Biochemist: A leucine just beyond two arginines and a proline marks a loop on our target, a DUF2513 domain-containing protein from Thalassospira.

The target sequence is: MVLNLFVGRRDSMHRDDSYLRDLLMEIEDSPDIVFITRRPLSASAELKKQNHHLELLCDCGFLARVNDNAYRLTSAGHDFTQALRNETIWSKTRSKVAEAGGYVTLEILSTIAIGYLKQEISKATGLTL

The starting minibinder, 89 residues long, is: MPGLTKEEKIKKKEIKKLEKKAKELDKIGNELQAEYFYLEDKIKEYYKEIGDEEEAEKQIKKLIKIFAKLLDEDTEKEKEVYRQIAKLQ

This is the structural model for those sequences.
Amino acid sequence: MVLNLFVGRRDSMHRDDSYLRDLLMEIEDSPDIVFITRRPLSASAELKKQNHHLELLCDCGFLARVNDNAYRLTSAGHDFTQALRNETIWSKTRSKVAEAGGYVTLEILSTIAIGYLKQEISKATGLTL
Amino acid sequence: MPGLTKEEKIKKKEIKKLEKKAKELDKIGNELQAEYFYLEDKIKEYYKEIGDEEEAEKQIKKLIKIFAKLLDEDTEKEKEVYRQIAKLQ
């Protein structure tokens, strides 16, 4: 019986970028500032996937861990989520990742998405960002 | 505000107490989960020994309902603590 493998090890599961986007939006849309994960009473592939993505987001500074099962979205996390919410930016970001061979690091993914957001702001304001 | 007034010192002490309470609630959640698995094992051992694994399954389903509720209540208490911290900041 595995209660919380996420804390004690890293699985080699691939990152799911659509899932990661949905997870970030869920966390940001919550009325609670702290996102608390469930403690499973049976095996849960869904919770393992969720915990994997939460840890990846922590590693990049988009989430901050406040307890073993509790996370807070950081300022950088909010900025990244803002870029991801834009359907045009998301579509362009996915296309750019596909051009790069279908995988980039999460840091690069965020750089791409924020880069497209900066382009949209520059077009709207005339500012060079 | 670089200097600490009396009210700011009181707020910082209260936040520290609330942070300790959140950690205690997190620990309680871990302990509830561990207790569930301990009891699950004992139920499985007993009913396997007497040859009634179907009854074990029924008892485990009841245990899951009880512990899921206790874990949800613990989580809601922890969320409320973080809401109180947010109001003080």

Structural biologist: That leucine is target L41, and two binder helices lie against its loop and the nearby strands. Every structure and binding outcome here is computed rather than measured.

Biochemist: Binder G29, in helix 1, grazes target R39, while T75, in helix 2, rests on target I36. Which way does affinity move with G29L+T75I?

Structural biologist: Upward, as predicted. L29 reaches target N69, and I75 covers target I36 and R38. Binder D26 trades target R39 for hydrogen bonds to target D68 and N69. Added nonpolar packing probably helps, though neither edit can be credited alone. This becomes the parent sequence, which changes only when a design improves on it.

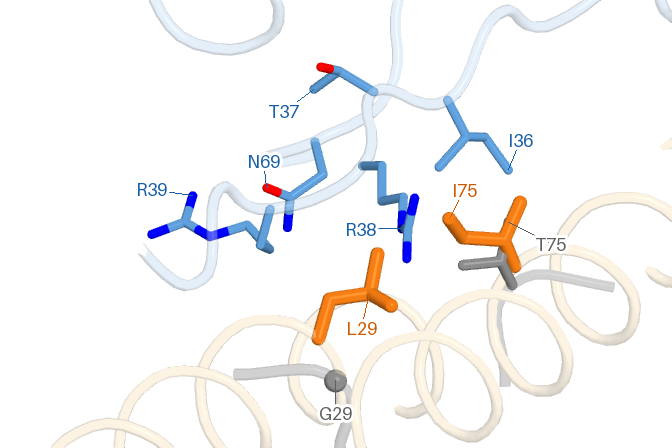
G29L+T75I near target I36, R38, R39 and N69, with old side chains gray, new ones orange and target residues blue. These views use one predicted model apiece and draw its polar contacts as dashes; the text goes by what most predictions agree on, which may be fewer bonds.

Biochemist: Y82, in helix 2, touches target V34 and hydrogen-bonds to target N67. Would Y82W disrupt binding?

Structural biologist: No, it enhances predicted binding. W82 gives up the hydrogen bond but spans target I33, V34 and V66, a nonpolar patch that likely suits the broader ring. Binder E78 bonds to target N67 instead. The edit is kept.

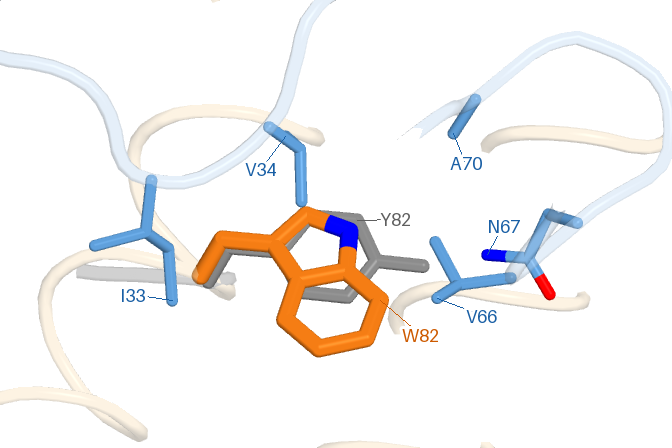
Y82W beside target I33, V34, V66 and N67.

Biochemist: E54, in helix 2, has no lasting target contact. How do you rate E54K?

Structural biologist: Neutral, most likely, in the model. Lysine finds no steady partner either, which may be why reversing the charge matters little. The parent sequence keeps E54.

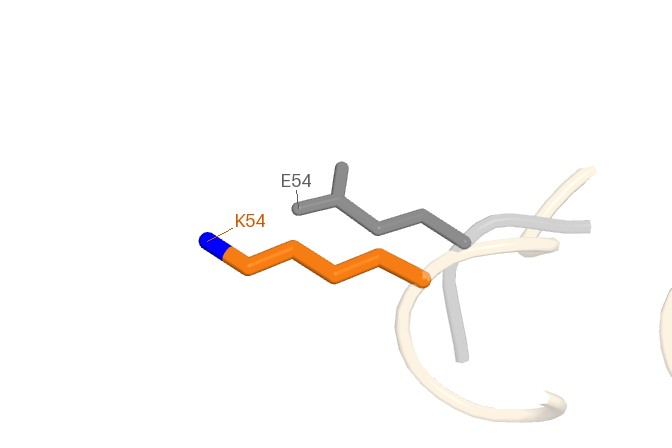
E54K, with no target residue close enough to draw.

Biochemist: K23, in helix 1, skims target N67. Q33 hydrogen-bonds to target R39 and the P40 backbone, and A86, in helix 2, touches target I33. Would K23Q+Q33M+A86L help or hurt?

Structural biologist: Hurt badly, by prediction. Q23 and L86 make similar contacts, while M33 still lies against target R39 without those hydrogen bonds. Their loss is a plausible cause, though the edits aren't separated.

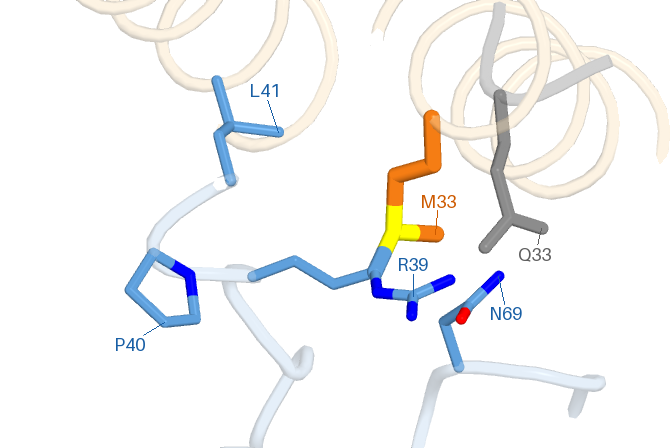
Q33M beside target R39, P40 and L41.

Biochemist: D26, in helix 1, hydrogen-bonds to the target's D68–N69 turn, and I75 contacts target I36 and R38. What's your best estimate for D26T+I75M?

Structural biologist: It greatly weakens computed binding. M75 keeps the same neighbors, but T26 loses the hydrogen bonds, and binder K79 loses its salt bridge to target D32. Threonine probably can't replace a carboxylate in holding that turn.

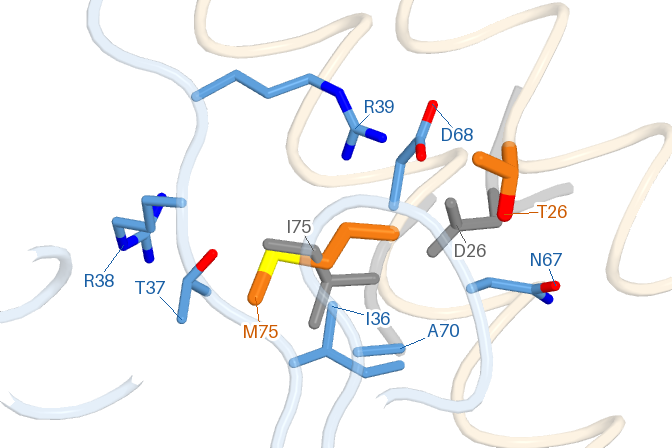
D26T+I75M with target I36, R38, N67 and D68.

Biochemist: With D26 on that turn and W82 on the nonpolar patch, how's binding affected by D26N+W82Y?

Structural biologist: Very negatively, in the prediction. N26 merely touches target N67. Y82 regains its bond to that residue but leaves target I33 and V66. Both losses may contribute.

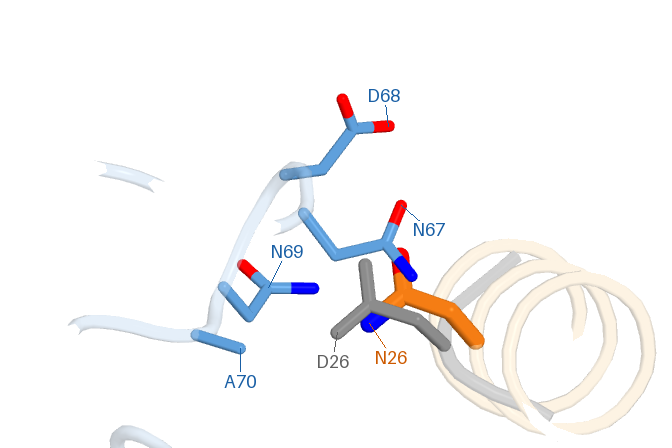
D26N beside target N67, D68 and N69.

Biochemist: L29 leans on target N69. Where does affinity go with L29F?

Structural biologist: Sharply downward, as modelled. F29 still meets target N69, but the backbone of binder D26 loses its hydrogen bond there. The bulky ring may nudge the helix out of place against the turn.

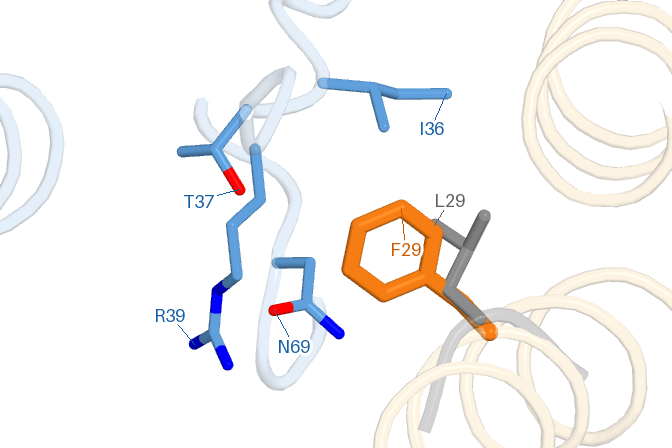
L29F near target I36, R39 and N69.

Biochemist: D26 holds the turn; in helix 2, A68 brushes target R38 and L41, and R83 forms a salt bridge with target D32. Would D26E+A68V+R83Y disrupt binding?

Structural biologist: Yes, predicted binding is severely disrupted. No reliable arrangement emerges, so the new contacts are unknown. Lengthening the acid and removing the salt bridge could each be costly.

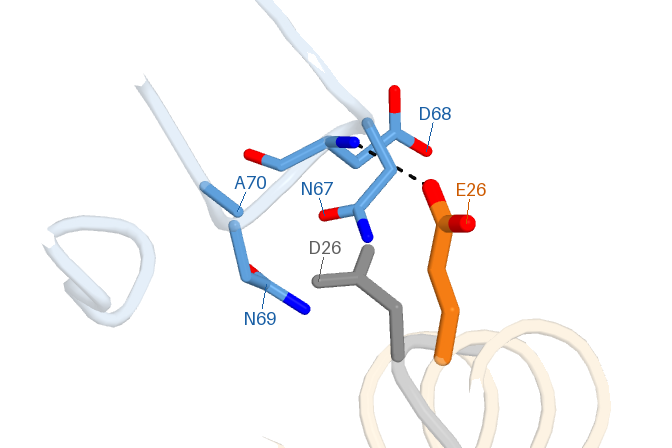
D26E with target N67, D68 and N69.

Biochemist: K23 skims target N67, Y36 in helix 1 rests on target L41, and K79 in helix 2 pairs with target D32 and touches I36. Rate K23R+Y36F+K79E.

Structural biologist: Most likely very harmful, the prediction says. R23 and F36 keep similar contacts. E79 gains a salt bridge to target R38 but puts its negative charge beside target D32. I suspect repulsion, without excluding the other edits.

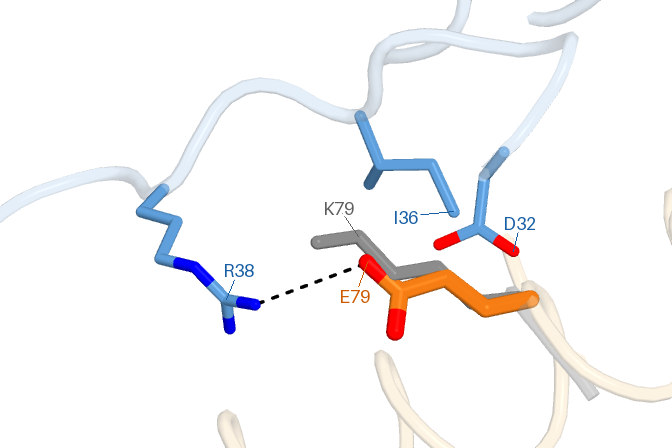
K79E with target D32, I36 and R38.

Biochemist: L71, in helix 2, lies against target R38 and L41, and I75 against target I36 and R38. Does L71Y+I75S help or hurt?

Structural biologist: It's predicted to hurt greatly, and the binder can't be placed with confidence. Tyrosine may crowd the loop, while small, polar serine probably gives up nonpolar packing.

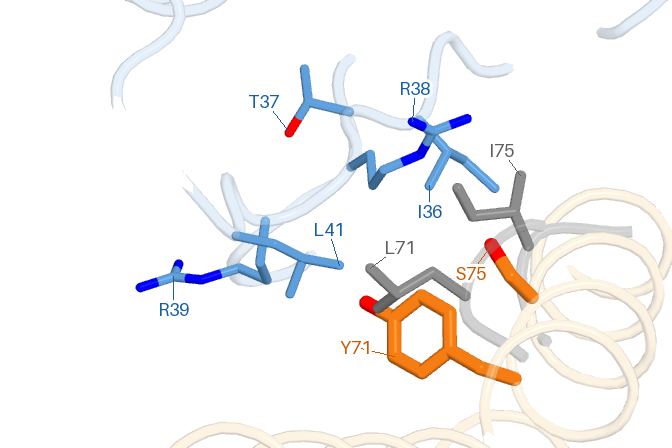
L71Y+I75S laid onto the parent sequence's pose, with target I36, R38 and L41.

Biochemist: Y36 rests on target L41. Would you estimate that Y36P strengthens, weakens or preserves binding?

Structural biologist: Weakens it greatly, by the computed estimate. P36 has no stable target contact, and binder L71 also loses target L41. Proline removes the ring and, lacking a backbone NH, probably distorts helix 1.

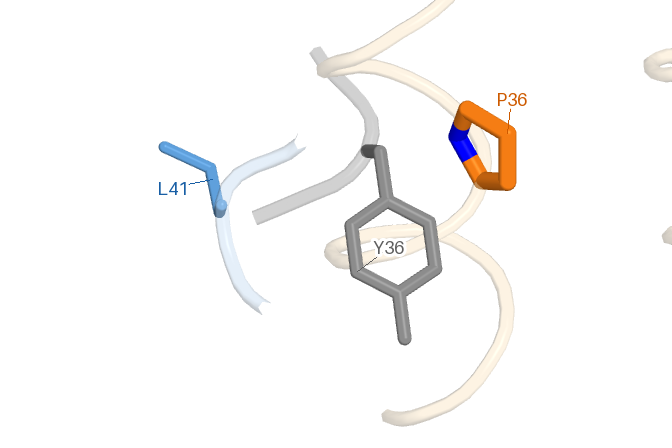
Y36P beside target L41.

Biochemist: K23 only just reaches target N67. How's binding affected by K23F?

Structural biologist: Negatively, in the model. F23 makes the same marginal contact, so the contacts don't explain the decline.

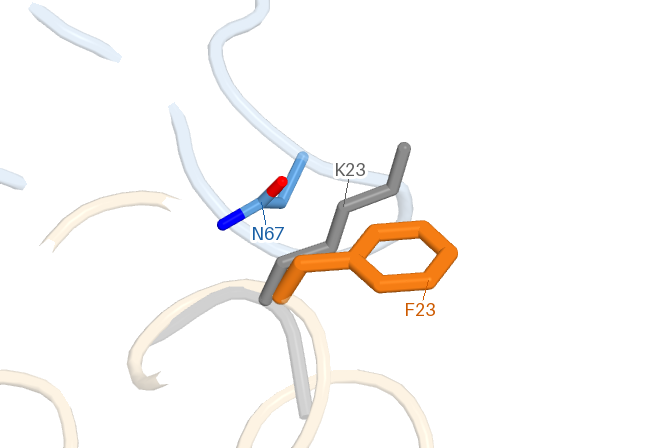
K23F near target N67.

Biochemist: Q33 bonds to target R39 and P40, E78 in helix 2 touches target I36 and bonds to N67, and W82 covers the nonpolar patch. Which direction does affinity take with Q33A+E78Q+W82Y?

Structural biologist: Downward, by prediction. A33 and Q78 stay in contact but lose their hydrogen bonds. Y82 bonds to target N67 while leaving target I33. The cost may be shared among them.

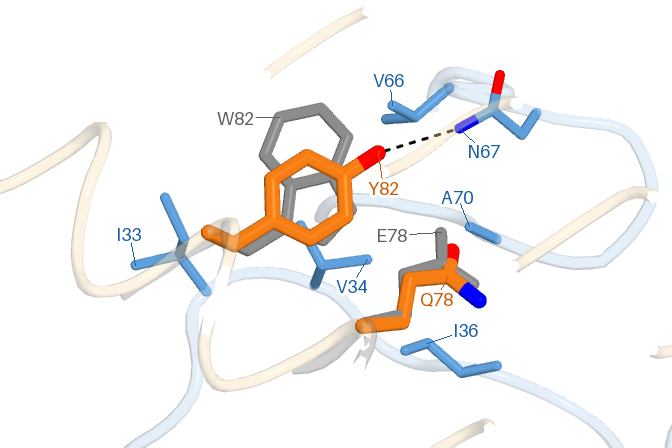
E78Q+W82Y with target I33, V34, I36, V66 and N67.

Biochemist: Given E78's contacts with target I36 and N67, would E78A alone disrupt binding?

Structural biologist: Yes, modelled binding suffers. Alanine hardly reaches target I36 and loses the bond to N67, suggesting that glutamate supplies both useful length and a hydrogen-bond acceptor.

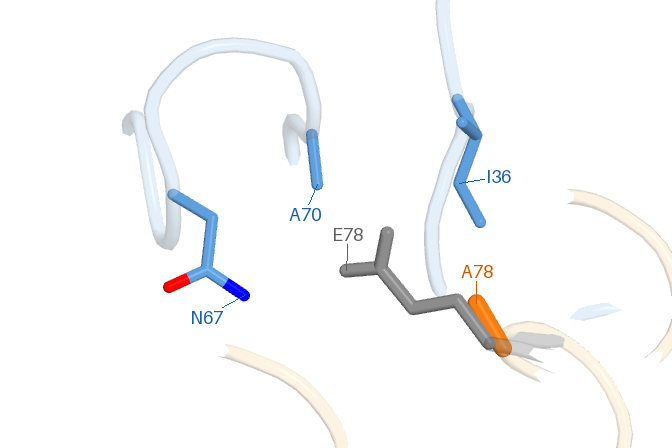
E78A beside target I36, N67 and A70.

Biochemist: F37, in helix 1, touches target L41, K79 meets target D32 and I36, and A86 touches target I33. How would you rate F37Y+K79Y+A86N?

Structural biologist: Beneficial, most likely, as computed. Y37 keeps its packing and hydrogen-bonds to the target backbone at P40 and L41. Y79 gives up the salt bridge, lies across target D32, V34 and I36, and bonds to the I36 backbone. N86 still touches target I33. Tyrosine plausibly suits a loop offering both nonpolar side chains and free backbone groups, though no edit is isolated. All three join the parent sequence.

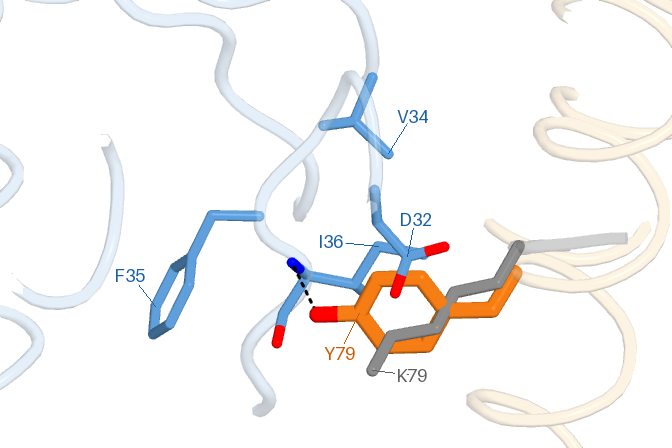
K79Y with target D32, V34, F35 and I36.

Biochemist: L71 contacts target R38 and L41, and Y79 now spans target D32, V34 and I36. Would L71G+Y79E help or hurt?

Structural biologist: Hurt severely, by prediction, with no trustworthy pose to inspect. Glycine removes a side chain and may loosen the helix, while glutamate could repel target D32.

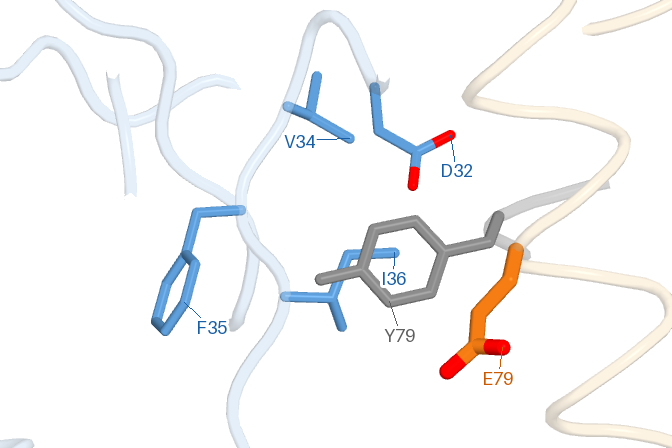
Y79E laid onto the parent sequence's pose, with target D32, V34 and I36.

Biochemist: Y79, W82 and N86 together cover target D32, I33, V34, I36 and V66. What's your best estimate for Y79H+W82S+N86L?

Structural biologist: Expected binding is far weaker, and the binder's placement is uncertain. Shrinking both large aromatics probably leaves the nonpolar patch poorly covered.

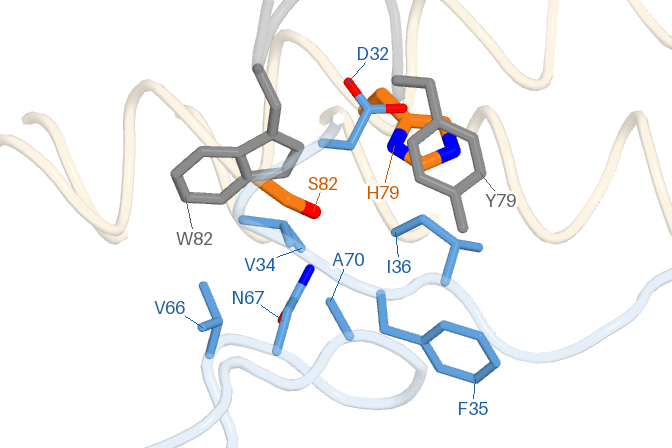
Y79H+W82S with target D32, V34, I36 and V66.

Biochemist: L29 sits against target N69. How's binding affected by L29H?

Structural biologist: It isn't, really, in the prediction. H29 moves to target R38 and R39, bonding to the latter's backbone, while binder D26 loses its backbone bond to target N69. Gains and losses seem to balance, and the parent sequence keeps L29.

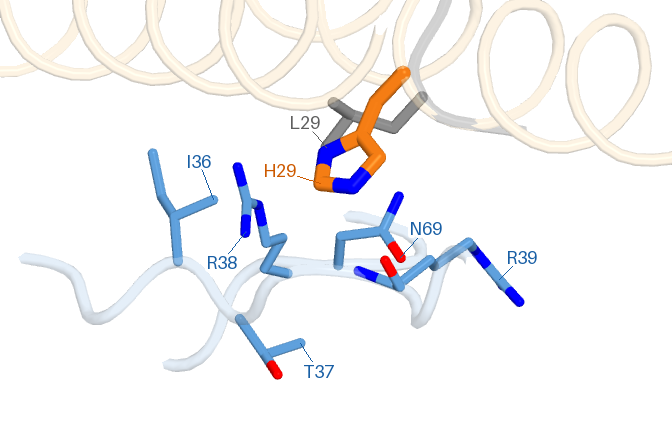
L29H near target R38, R39 and N69.

Biochemist: K23 grazes target N67, E78 touches target I36 and bonds to N67, and N86 meets target I33. Which way does affinity move with K23T+E78I+N86F?

Structural biologist: Downward, as modelled. T23 and F86 keep similar contacts, but I78 can't make the hydrogen bond, and binder W82 slips off target I33. The missing bond fits the E78A result, though the other edits may contribute.

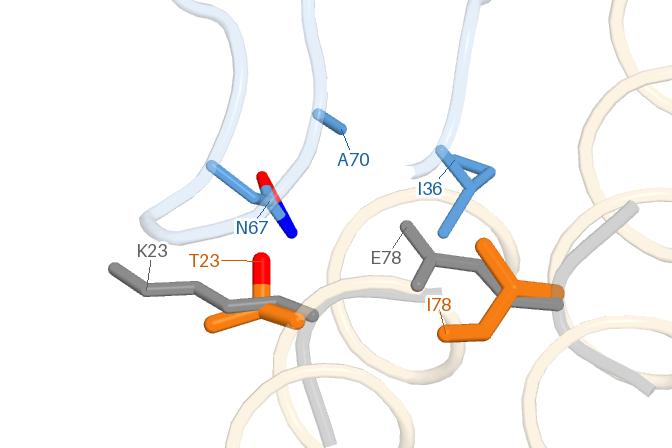
K23T+E78I with target I36, N67 and A70.

Biochemist: Which design comes out best overall?

Structural biologist: The one carrying G29L+F37Y+T75I+K79Y+Y82W+A86N. It is predicted to bind far better than the start, with a confidently modelled interface.

Its sequence is: MPGLTKEEKIKKKEIKKLEKKAKELDKILNELQAEYYYLEDKIKEYYKEIGDEEEAEKQIKKLIKIFAKLLDEDIEKEYEVWRQINKLQ

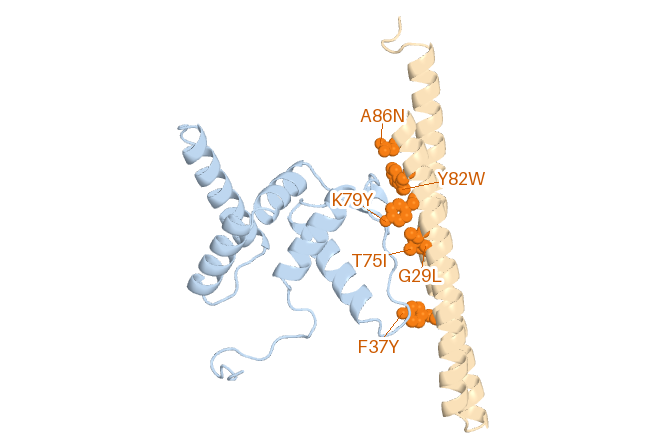
The whole final complex, with the target pale blue, the binder pale orange and side chains that differ from the start as orange spheres.

Biochemist: So what does this target want from a binder?

Structural biologist: The predictions favor nonpolar packing combined with hydrogen bonds to the target's loop backbone. On binder helix 2, that means a broad aromatic, W82, over target I33, V34 and V66, with Y79 beside it and aliphatic L71 and I75 along target I36, R38 and L41. Binder E78 bonds to target N67, while binder D72 and R83 pair with target R38 and D32, respectively.

On helix 1, they favor a short acid, D26, at the target's D68–N69 turn, leucine or histidine at 29, Q33 and Y37 bonding to the target backbone, and Y36 against target L41. They disfavor phenylalanine at 23 or 29, proline at 36 and alanine at 78. Less certainly, since those edits come in combinations, they also argue against replacing D26 or Q33, putting small residues at 71, 75 or 82, and placing an acid at 79 beside target D32.